Eighteen-residue shortcuts aside: editing a nanobody against a plant cyclin domain

The target is a cyclin N-terminal domain-containing protein from Mesangiospermae.

Target sequence: MIYPAVDTFYLTNEQLKNSPSRRDGIDDATETTLQIYGCNFIQESGILLKLPQAVLATGQVLFHCFYCKKSYAHYNVKRVAASCVWPASKLEECPRKARQVLTIFHRLECWKENLP

Starting nanobody, numbered sequentially along the chain: QVQLQESGGGLVAAGGSLRLSCAASGNITDDDLFGWYRQAPGKERELVASILGRRGTGYADSVKGRFTISRDNAKNTVYLAMASLKPEDTAVYYCAAALDYGGIIIGPGGGAYDYWGQGTQVTVSS

Predicted starting complex, target first:
């Protein structure tokens, strides 16, 4: 049985070359850079939160699925990556609390956004 | 607010190696996106490599496996190590940056790089 979300995991080579980000004019090299950055962000934040590897992997899958349908030009890679950890924790029934996750992501965001 | 200066270009025989350096005038951080572009005579400028953070790297298909982008934030420098050089790699190479990454801004050439160096010539002889 194929789940509806799974069809975004099995894109053809042509579909990968014609992503929403590529249609917005983002180079393949830049798209790859952002993909690796986002996955590393999820992994490093998950390590700080002491989340199981299964949660980190689920978050990374959610991240890839999001950008199969959305463009890096319109959705900030760091914010999307952070947003994937919370749903992954709930899906894996991890005991990490929302406040701990938001605190880690807020620290990471504050370095860039210079927010109060 | 940053000046970028490339160095390390020159003439090299096919199969040879070069390492380009891009020195930034200010402090660079893991939130700054850097790229190396090249432009051959009569061709459009193309992105050959980019880096964000410590491990977010991407390469054009034409240079994968031969070029390596890296950074040293302590020296405010970004590098492009070029190996197995081919005559087709002959171009002016430009360092480019988008500081304080907060999203990708679409611009000419598919990137949102606000700062550019003057370029360094790489010539690969057969």
């Amino acid at each position: 049985m194929i789940y509806p979300a799974v069809d975004t995991f099995y894109l053809t080579n042509e579909q990968l070359k014609n992503s929403p980000s590529r249609r917005d004019g983002i180079d393949d090299a830049t798209e790859t850079t952002l993909q690796i950055y986002g996955c590393n962000f999820i992994q490093e934040s998950g390590i700080l939160l002491k989340l199981p590897q299964a949660v980190l992997a689920t978050g990374q899958v959610l991240f890839h699925c999001f950008y199969c349908k959305k463009s890096y030009a319109h959705y900030n890679v760091k914010r999307v990556a952070a947003s994937c950890v919370w749903p992954a924790s709930k899906l894996e029934e991890c005991p990490r609390k929302a406040r701990q996750v938001l605190t880690i992501f807020h620290r990471l965001e504050c370095w860039k956004e210079n927010l109060p | 607010q940053v000046q970028l200066q490339e160095s390390g270009g020159g003439l090299v025989a096919a199969g040879g190696s070069l390492r380009l350096s891009c020195a930034a005038s200010g402090n660079i951080t893991d939130d700054d996106l850097f790229g190396w572009y090249r432009q051959a005579p009569g061709k459009e400028r193309e992105l050959v490599a980019s880096i964000l953070g410590r491990r977010g790297t991407g390469y054009a298909d034409s240079v994968k496996g031969r070029f390596t982008i890296s950074r040293d934030n302590a020296k405010n420098t970004v590098y492009l190590a070029m190996a197995s050089l081919k005559p087709e790699d002959t171009a002016v190479y430009y360092c480019a940056a988008a500081l304080d990454y907060g999203g990708i801004i679409i611009g000419p050439g598919g990137g949102a790089y606000d700062y550019w160096g003057q370029g360094t010539q790489v010539t690969v002889s057969s």

All structures and binding effects here are computed, so they are plausible guesses rather than measurements.

What does D100I/G103N do to the starting nanobody? In its CDR3 loop, Asp100 has no lasting contact with the target, and Gly103 only grazes target Asn76.

Prediction: The mutant binds more weakly, and the starting design stays. No reliable binding pose emerges, so the contacts cannot say which replacement is responsible.

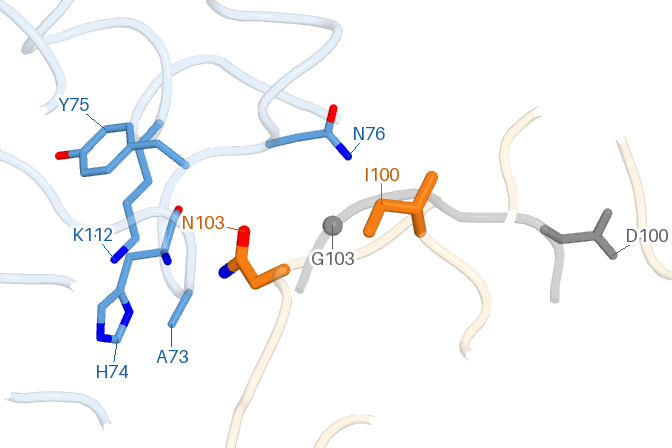
D100I/G103N near target Asn76, with old side chains in gray, new ones in orange and target residues in blue. In every panel, a dashed line is a polar contact in that particular model; the text goes by what most predictions agree on, which may be fewer bonds.

How does G56T/I106F fare? Gly56, in CDR2, lies lightly against target Thr33, Ile36 and Tyr37, while Ile106, in CDR3, has no consistent partner.

Prediction: It scores far below the starting design, with no dependable pose. Branched threonine may crowd the target helix, but the phenylalanine could equally be responsible.

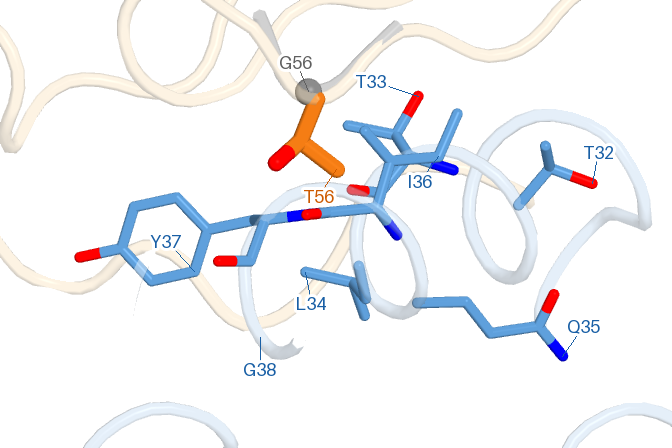
G56T laid onto the earlier design's pose, beside target Thr33, Ile36 and Tyr37.

What happens with G58Q alone? The backbone of Gly58, in CDR2, hydrogen-bonds to target Thr33.

Prediction: This replacement greatly destabilizes the complex, leaving its arrangement uncertain. Glycine has no side chain, which probably lets the backbone approach the helix more closely than glutamine allows.

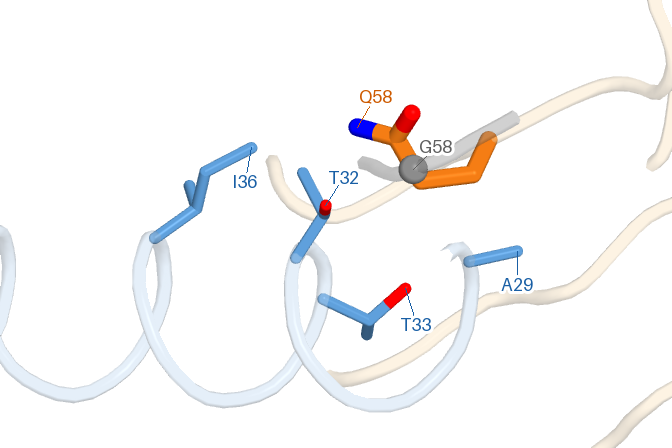
G58Q with target Ala29, Thr32, Thr33 and Ile36.

What about Y101H? Tyr101, in CDR3, rests against target Leu34.

Prediction: Binding is about unchanged, and the replacement is not kept. The pose shifts, His101 hydrogen-bonds through its backbone to target Asn76, and binder Arg55 settles against target Asn40. These gains may offset the lost Leu34 contact.

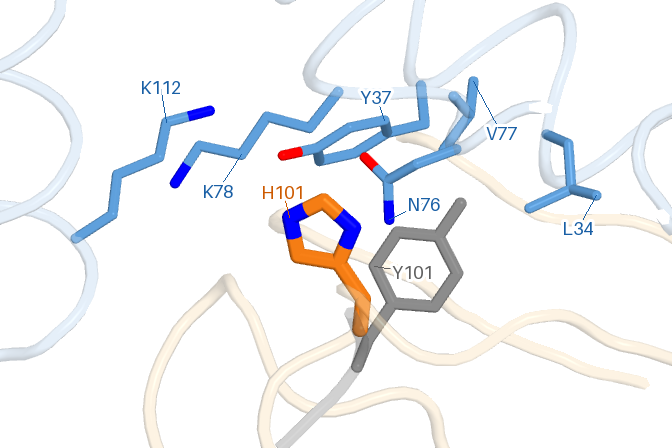
Y101H with target Leu34, Tyr37 and Asn76.

How does G58D/G110R compare? Gly58 supplies the backbone bond to target Thr33, and Gly110, in CDR3, brushes target Ile26.

Prediction: The mutant binds far more weakly than the starting design and has no trustworthy pose. Crowding at position 58 would fit the G58Q result, though the arginine may contribute.

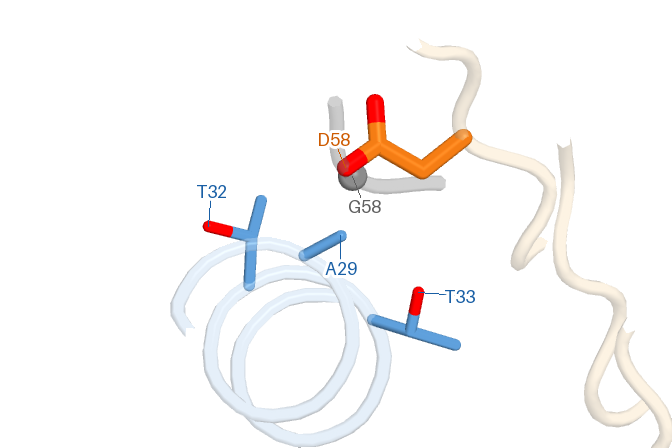
G58D with target Ala29, Thr32 and Thr33.

What does Y101K do? It puts a flexible, positively charged side chain where the binder's tyrosine leans on target Leu34.

Prediction: It scores level with the starting design, which remains the best design so far. Lys101 only skims target Glu113, while binder Asp31 gains a hydrogen bond to target Tyr37. The aromatic ring at 101 seems dispensable.

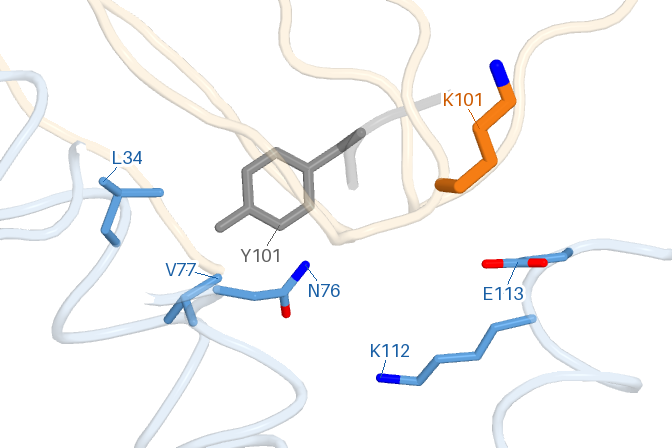
Y101K with target Leu34, Asn76 and Glu113.

What comes of G56A/Y101L? Binder Gly56 grazes target Thr33, Ile36 and Tyr37, and Tyr101 sits on target Leu34.

Prediction: The pair stabilizes the complex, and both replacements are carried forward. Ala56 nestles against all those helix residues, and the Leu101 backbone bonds to target Asn76. The pose shifts, and binder Arg55 forms a salt bridge with target Glu44. Alanine's methyl group plausibly fills a small gap, although neither replacement is tested alone.

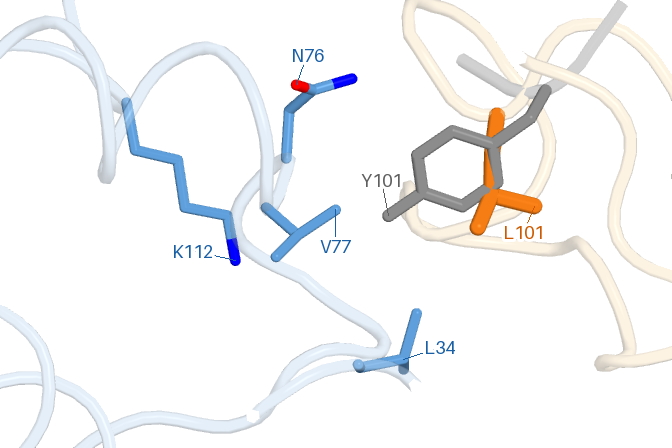
Y101L with target Leu34, Asn76 and Val77.

How does the updated design respond to G58V/G107M? Gly58 still bonds to target Thr33, whereas Gly107, in CDR3, makes no persistent contact.

Prediction: The mutant falls far below the best design so far, without a credible pose. Valine branches right beside the backbone and may obstruct the approach to Thr33. Methionine's share is unknown.

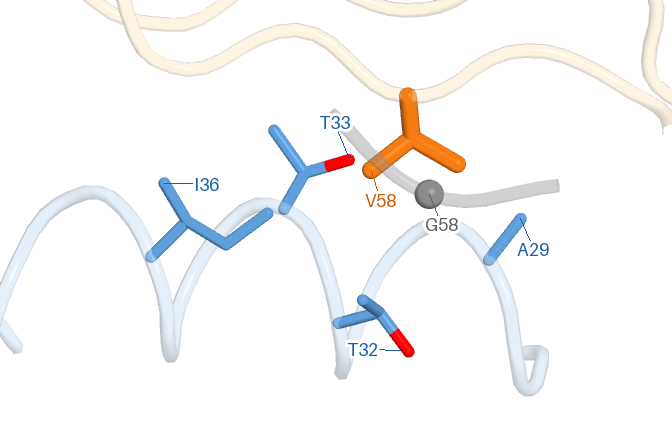
G58V with target Ala29, Thr32, Thr33 and Ile36.

And G58L/I106F? Besides Gly58 and its bond to target Thr33, this alters binder Ile106, which now lies against target Tyr72 and Ala73.

Prediction: Binding is much weaker, and the nanobody cannot be placed reliably. Each change echoes an earlier unfavorable mutant, so leucine, phenylalanine or both may be too bulky.

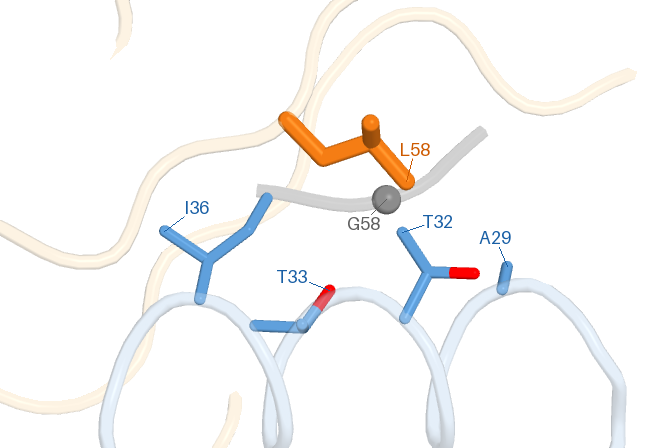
G58L with target Ala29, Thr32, Thr33 and Ile36.

What is the effect of S50F/G58T? Ser50, in CDR2, hydrogen-bonds to target Thr33 through both backbone and side chain, and Gly58 bonds to the same residue.

Prediction: The complex is strongly destabilized, and no clear pose remains. Both replacements add volume where CDR2 meets Thr33, which probably forces the surfaces apart.

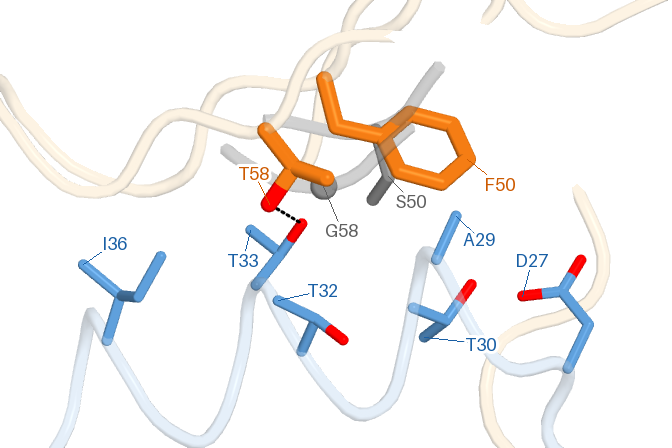
S50F/G58T with target Ala29, Thr30, Thr33 and their neighbors.

Where does S50H/Y59F land? Ser50 bonds to target Thr33, and Tyr59, also in CDR2, has only a glancing contact with target Ala29.

Prediction: It scores far below the best design so far, with an unresolved pose. Histidine can form hydrogen bonds, but its ring may not fit where serine does. The loss of Tyr59's hydroxyl could also matter.

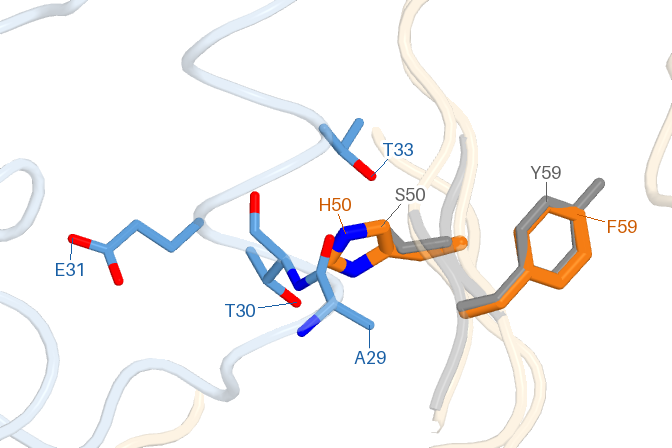
S50H/Y59F laid onto the earlier design's pose, near target Ala29, Thr30 and Thr33.

What follows from R55K/G58Y? Arg55, in CDR2, makes the salt bridge to target Glu44, and Gly58 bonds to target Thr33.

Prediction: The mutant binds much more weakly and finds no convincing pose. Lysine preserves the positive charge, so the large tyrosine at 58 is the likelier cause.

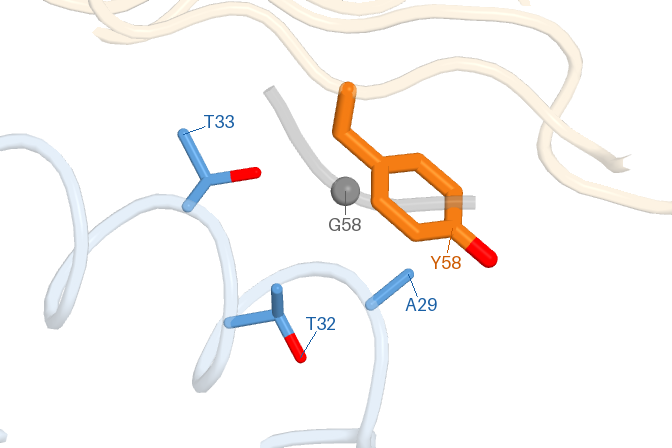
G58Y with target Ala29, Thr32 and Thr33.

What does Y113K do on its own? Tyr113, late in CDR3, hydrogen-bonds to target Thr30.

Prediction: It destabilizes the complex and is dropped. Lys113 finds no regular partner. The hydrogen bond from binder Tyr37 to target Asp27 also disappears, as does the salt bridge from binder Arg55 to target Glu44. Tyrosine's rigid ring and hydroxyl may help seat the whole nanobody.

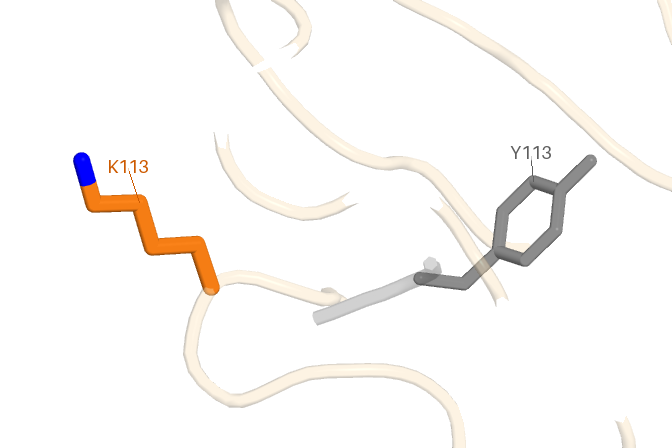
Y113K with the old binder laid onto the new pose and no target residue near enough to draw.

How does S50A/I104R turn out? Ser50 hydrogen-bonds to target Thr33, while Ile104, in CDR3, has no stable contact.

Prediction: The mutant binds more tightly and becomes the best design so far. Ala50 keeps the backbone bond to Thr33, suggesting that serine's hydroxyl is expendable. The Arg104 backbone bonds to target Asn76, binder Ile105 rests on that same residue, and binder Gly109 pairs backbones with target Asp24. Binder Asp61 sits near the like-charged target Asp28, but better seating of CDR3 may outweigh that. Credit cannot be divided between the replacements.

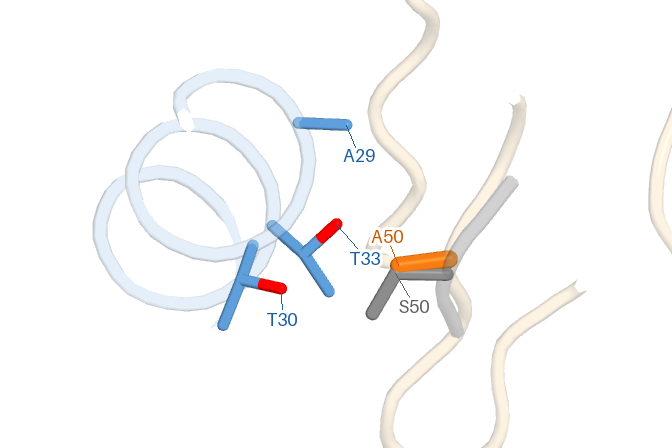
S50A with target Ala29, Thr30 and Thr33.

What about L101F/G109V? Both CDR3 residues bond through their backbones, Leu101 to target Asn76 and Gly109 to target Asp24.

Prediction: This pair scores below the best design so far. Phe101 keeps its bond and adds contact with target Leu34, but Val109 loses hold of the target, and binder Ile105 leaves Asn76. Since position 101 tolerates varied side chains, valine restricting a flexible loop is the likelier explanation.

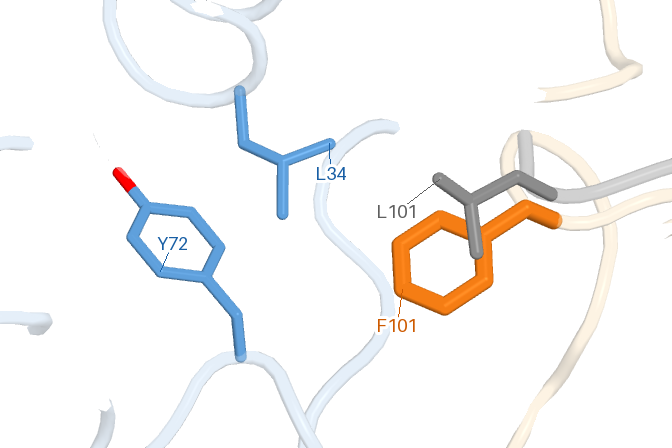
L101F with target Leu34 and Tyr72.

What happens with G102L? Gly102, in CDR3, makes a backbone hydrogen bond to target Asn76.

Prediction: The replacement stabilizes the complex and is kept. Leu102 retains the bond and tucks against target Tyr37 and Lys78. Binder Ile106 gains contact with target Ala73, and binder Gly110 pairs backbones with target Asp24. Binder Asp31 loses its hydrogen bond to target Tyr37 and its salt bridge to Lys78. Burying leucine against an aromatic ring and lysine's hydrocarbon stem apparently more than compensates.

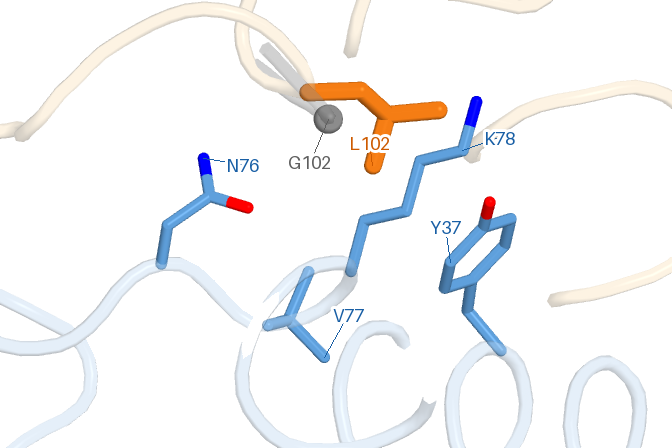
G102L with target Tyr37, Asn76, Val77 and Lys78.

How does T57I/Y113H compare? Thr57, in CDR2, lightly touches target Thr32, Thr33 and Ile36, and binder Tyr113 bonds to target Thr30.

Prediction: Binding is far weaker, with no reliable pose. Histidine may be too short to reach Thr30, consistent with the cost of losing tyrosine in Y113K, but isoleucine could also disturb CDR2.

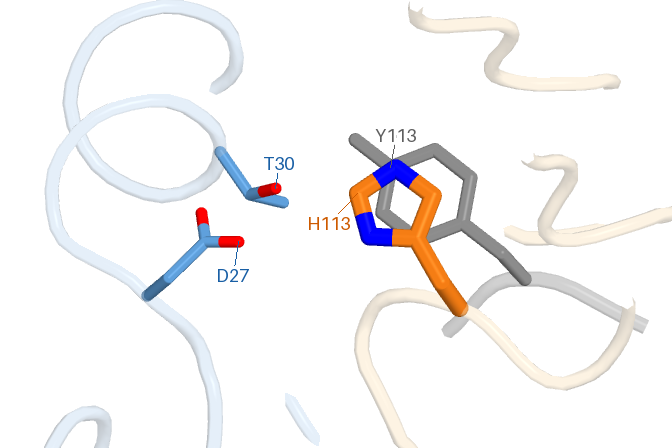
Y113H with target Asp27 and Thr30.

What does L102Y/R104Y do? Binder Leu102 lies against target Tyr37 and Lys78, and both it and Arg104 bond through their backbones to target Asn76.

Prediction: The mutant scores far below the best design so far. Tyr102 keeps the Asn76 bond and both touches and hydrogen-bonds to Lys78, but leaves target Tyr37. Tyr104 merely grazes Asn76. Binder Asp31 regains its salt bridge, and binder Ala50 and Gly109 gain contacts, yet binder Ile105 loses Asn76, and Ile106 and Gly107 lose target Ala73. One or both rings probably pry CDR3 off the target loop.

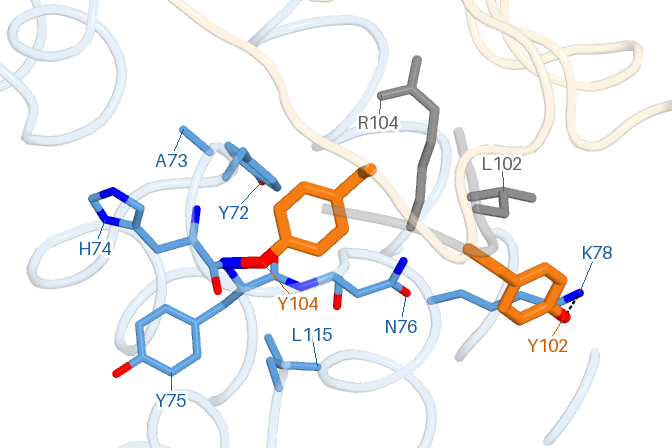
L102Y/R104Y with the old binder laid onto the new pose, near target Ala73, Asn76 and Lys78.

The best design overall carries S50A/G56A/Y101L/G102L/I104R. It is predicted to bind far more tightly than the starting nanobody, with a confidently modelled interface.

Its sequence: QVQLQESGGGLVAAGGSLRLSCAASGNITDDDLFGWYRQAPGKERELVAAILGRRATGYADSVKGRFTISRDNAKNTVYLAMASLKPEDTAVYYCAAALDLLGRIIGPGGGAYDYWGQGTQVTVSS

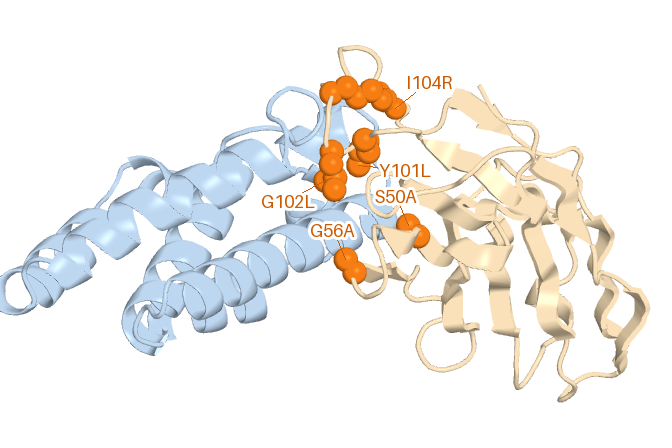
The whole final complex, with the target in pale blue, the binder in pale orange and the changed side chains as orange spheres.

Against the target helix around Thr33, the predictions favor small binder residues: glycine at 58 and alanine at 50, both bonding through the backbone, and alanine at 56. Binder Leu52 rests on target Tyr37. Near the start of that helix, binder Leu47 covers Asp27, Ala29 and Thr30, while binder Tyr37 and Tyr113 offer hydrogen bonds to Asp27 and Thr30, respectively.

In CDR3, the predictions favor leucine at 102, a medium-sized hydrophobic side chain against target Tyr37 and Lys78. The backbones of Leu102 and Arg104 hold target Asn76, binder residues 105 to 108 follow the target loop at Ala73, His74 and Asn76, and Gly110 pairs backbones with target Asp24. Position 101 appears permissive.

The clearest things to avoid are a side chain at 58, where every replacement tried comes with much weaker predicted binding, and loss of Tyr113. Rings at 50 or 106, tyrosines at 102 and 104, threonine at 56 and valine at 109 also look unfavorable, though each appears only alongside another replacement.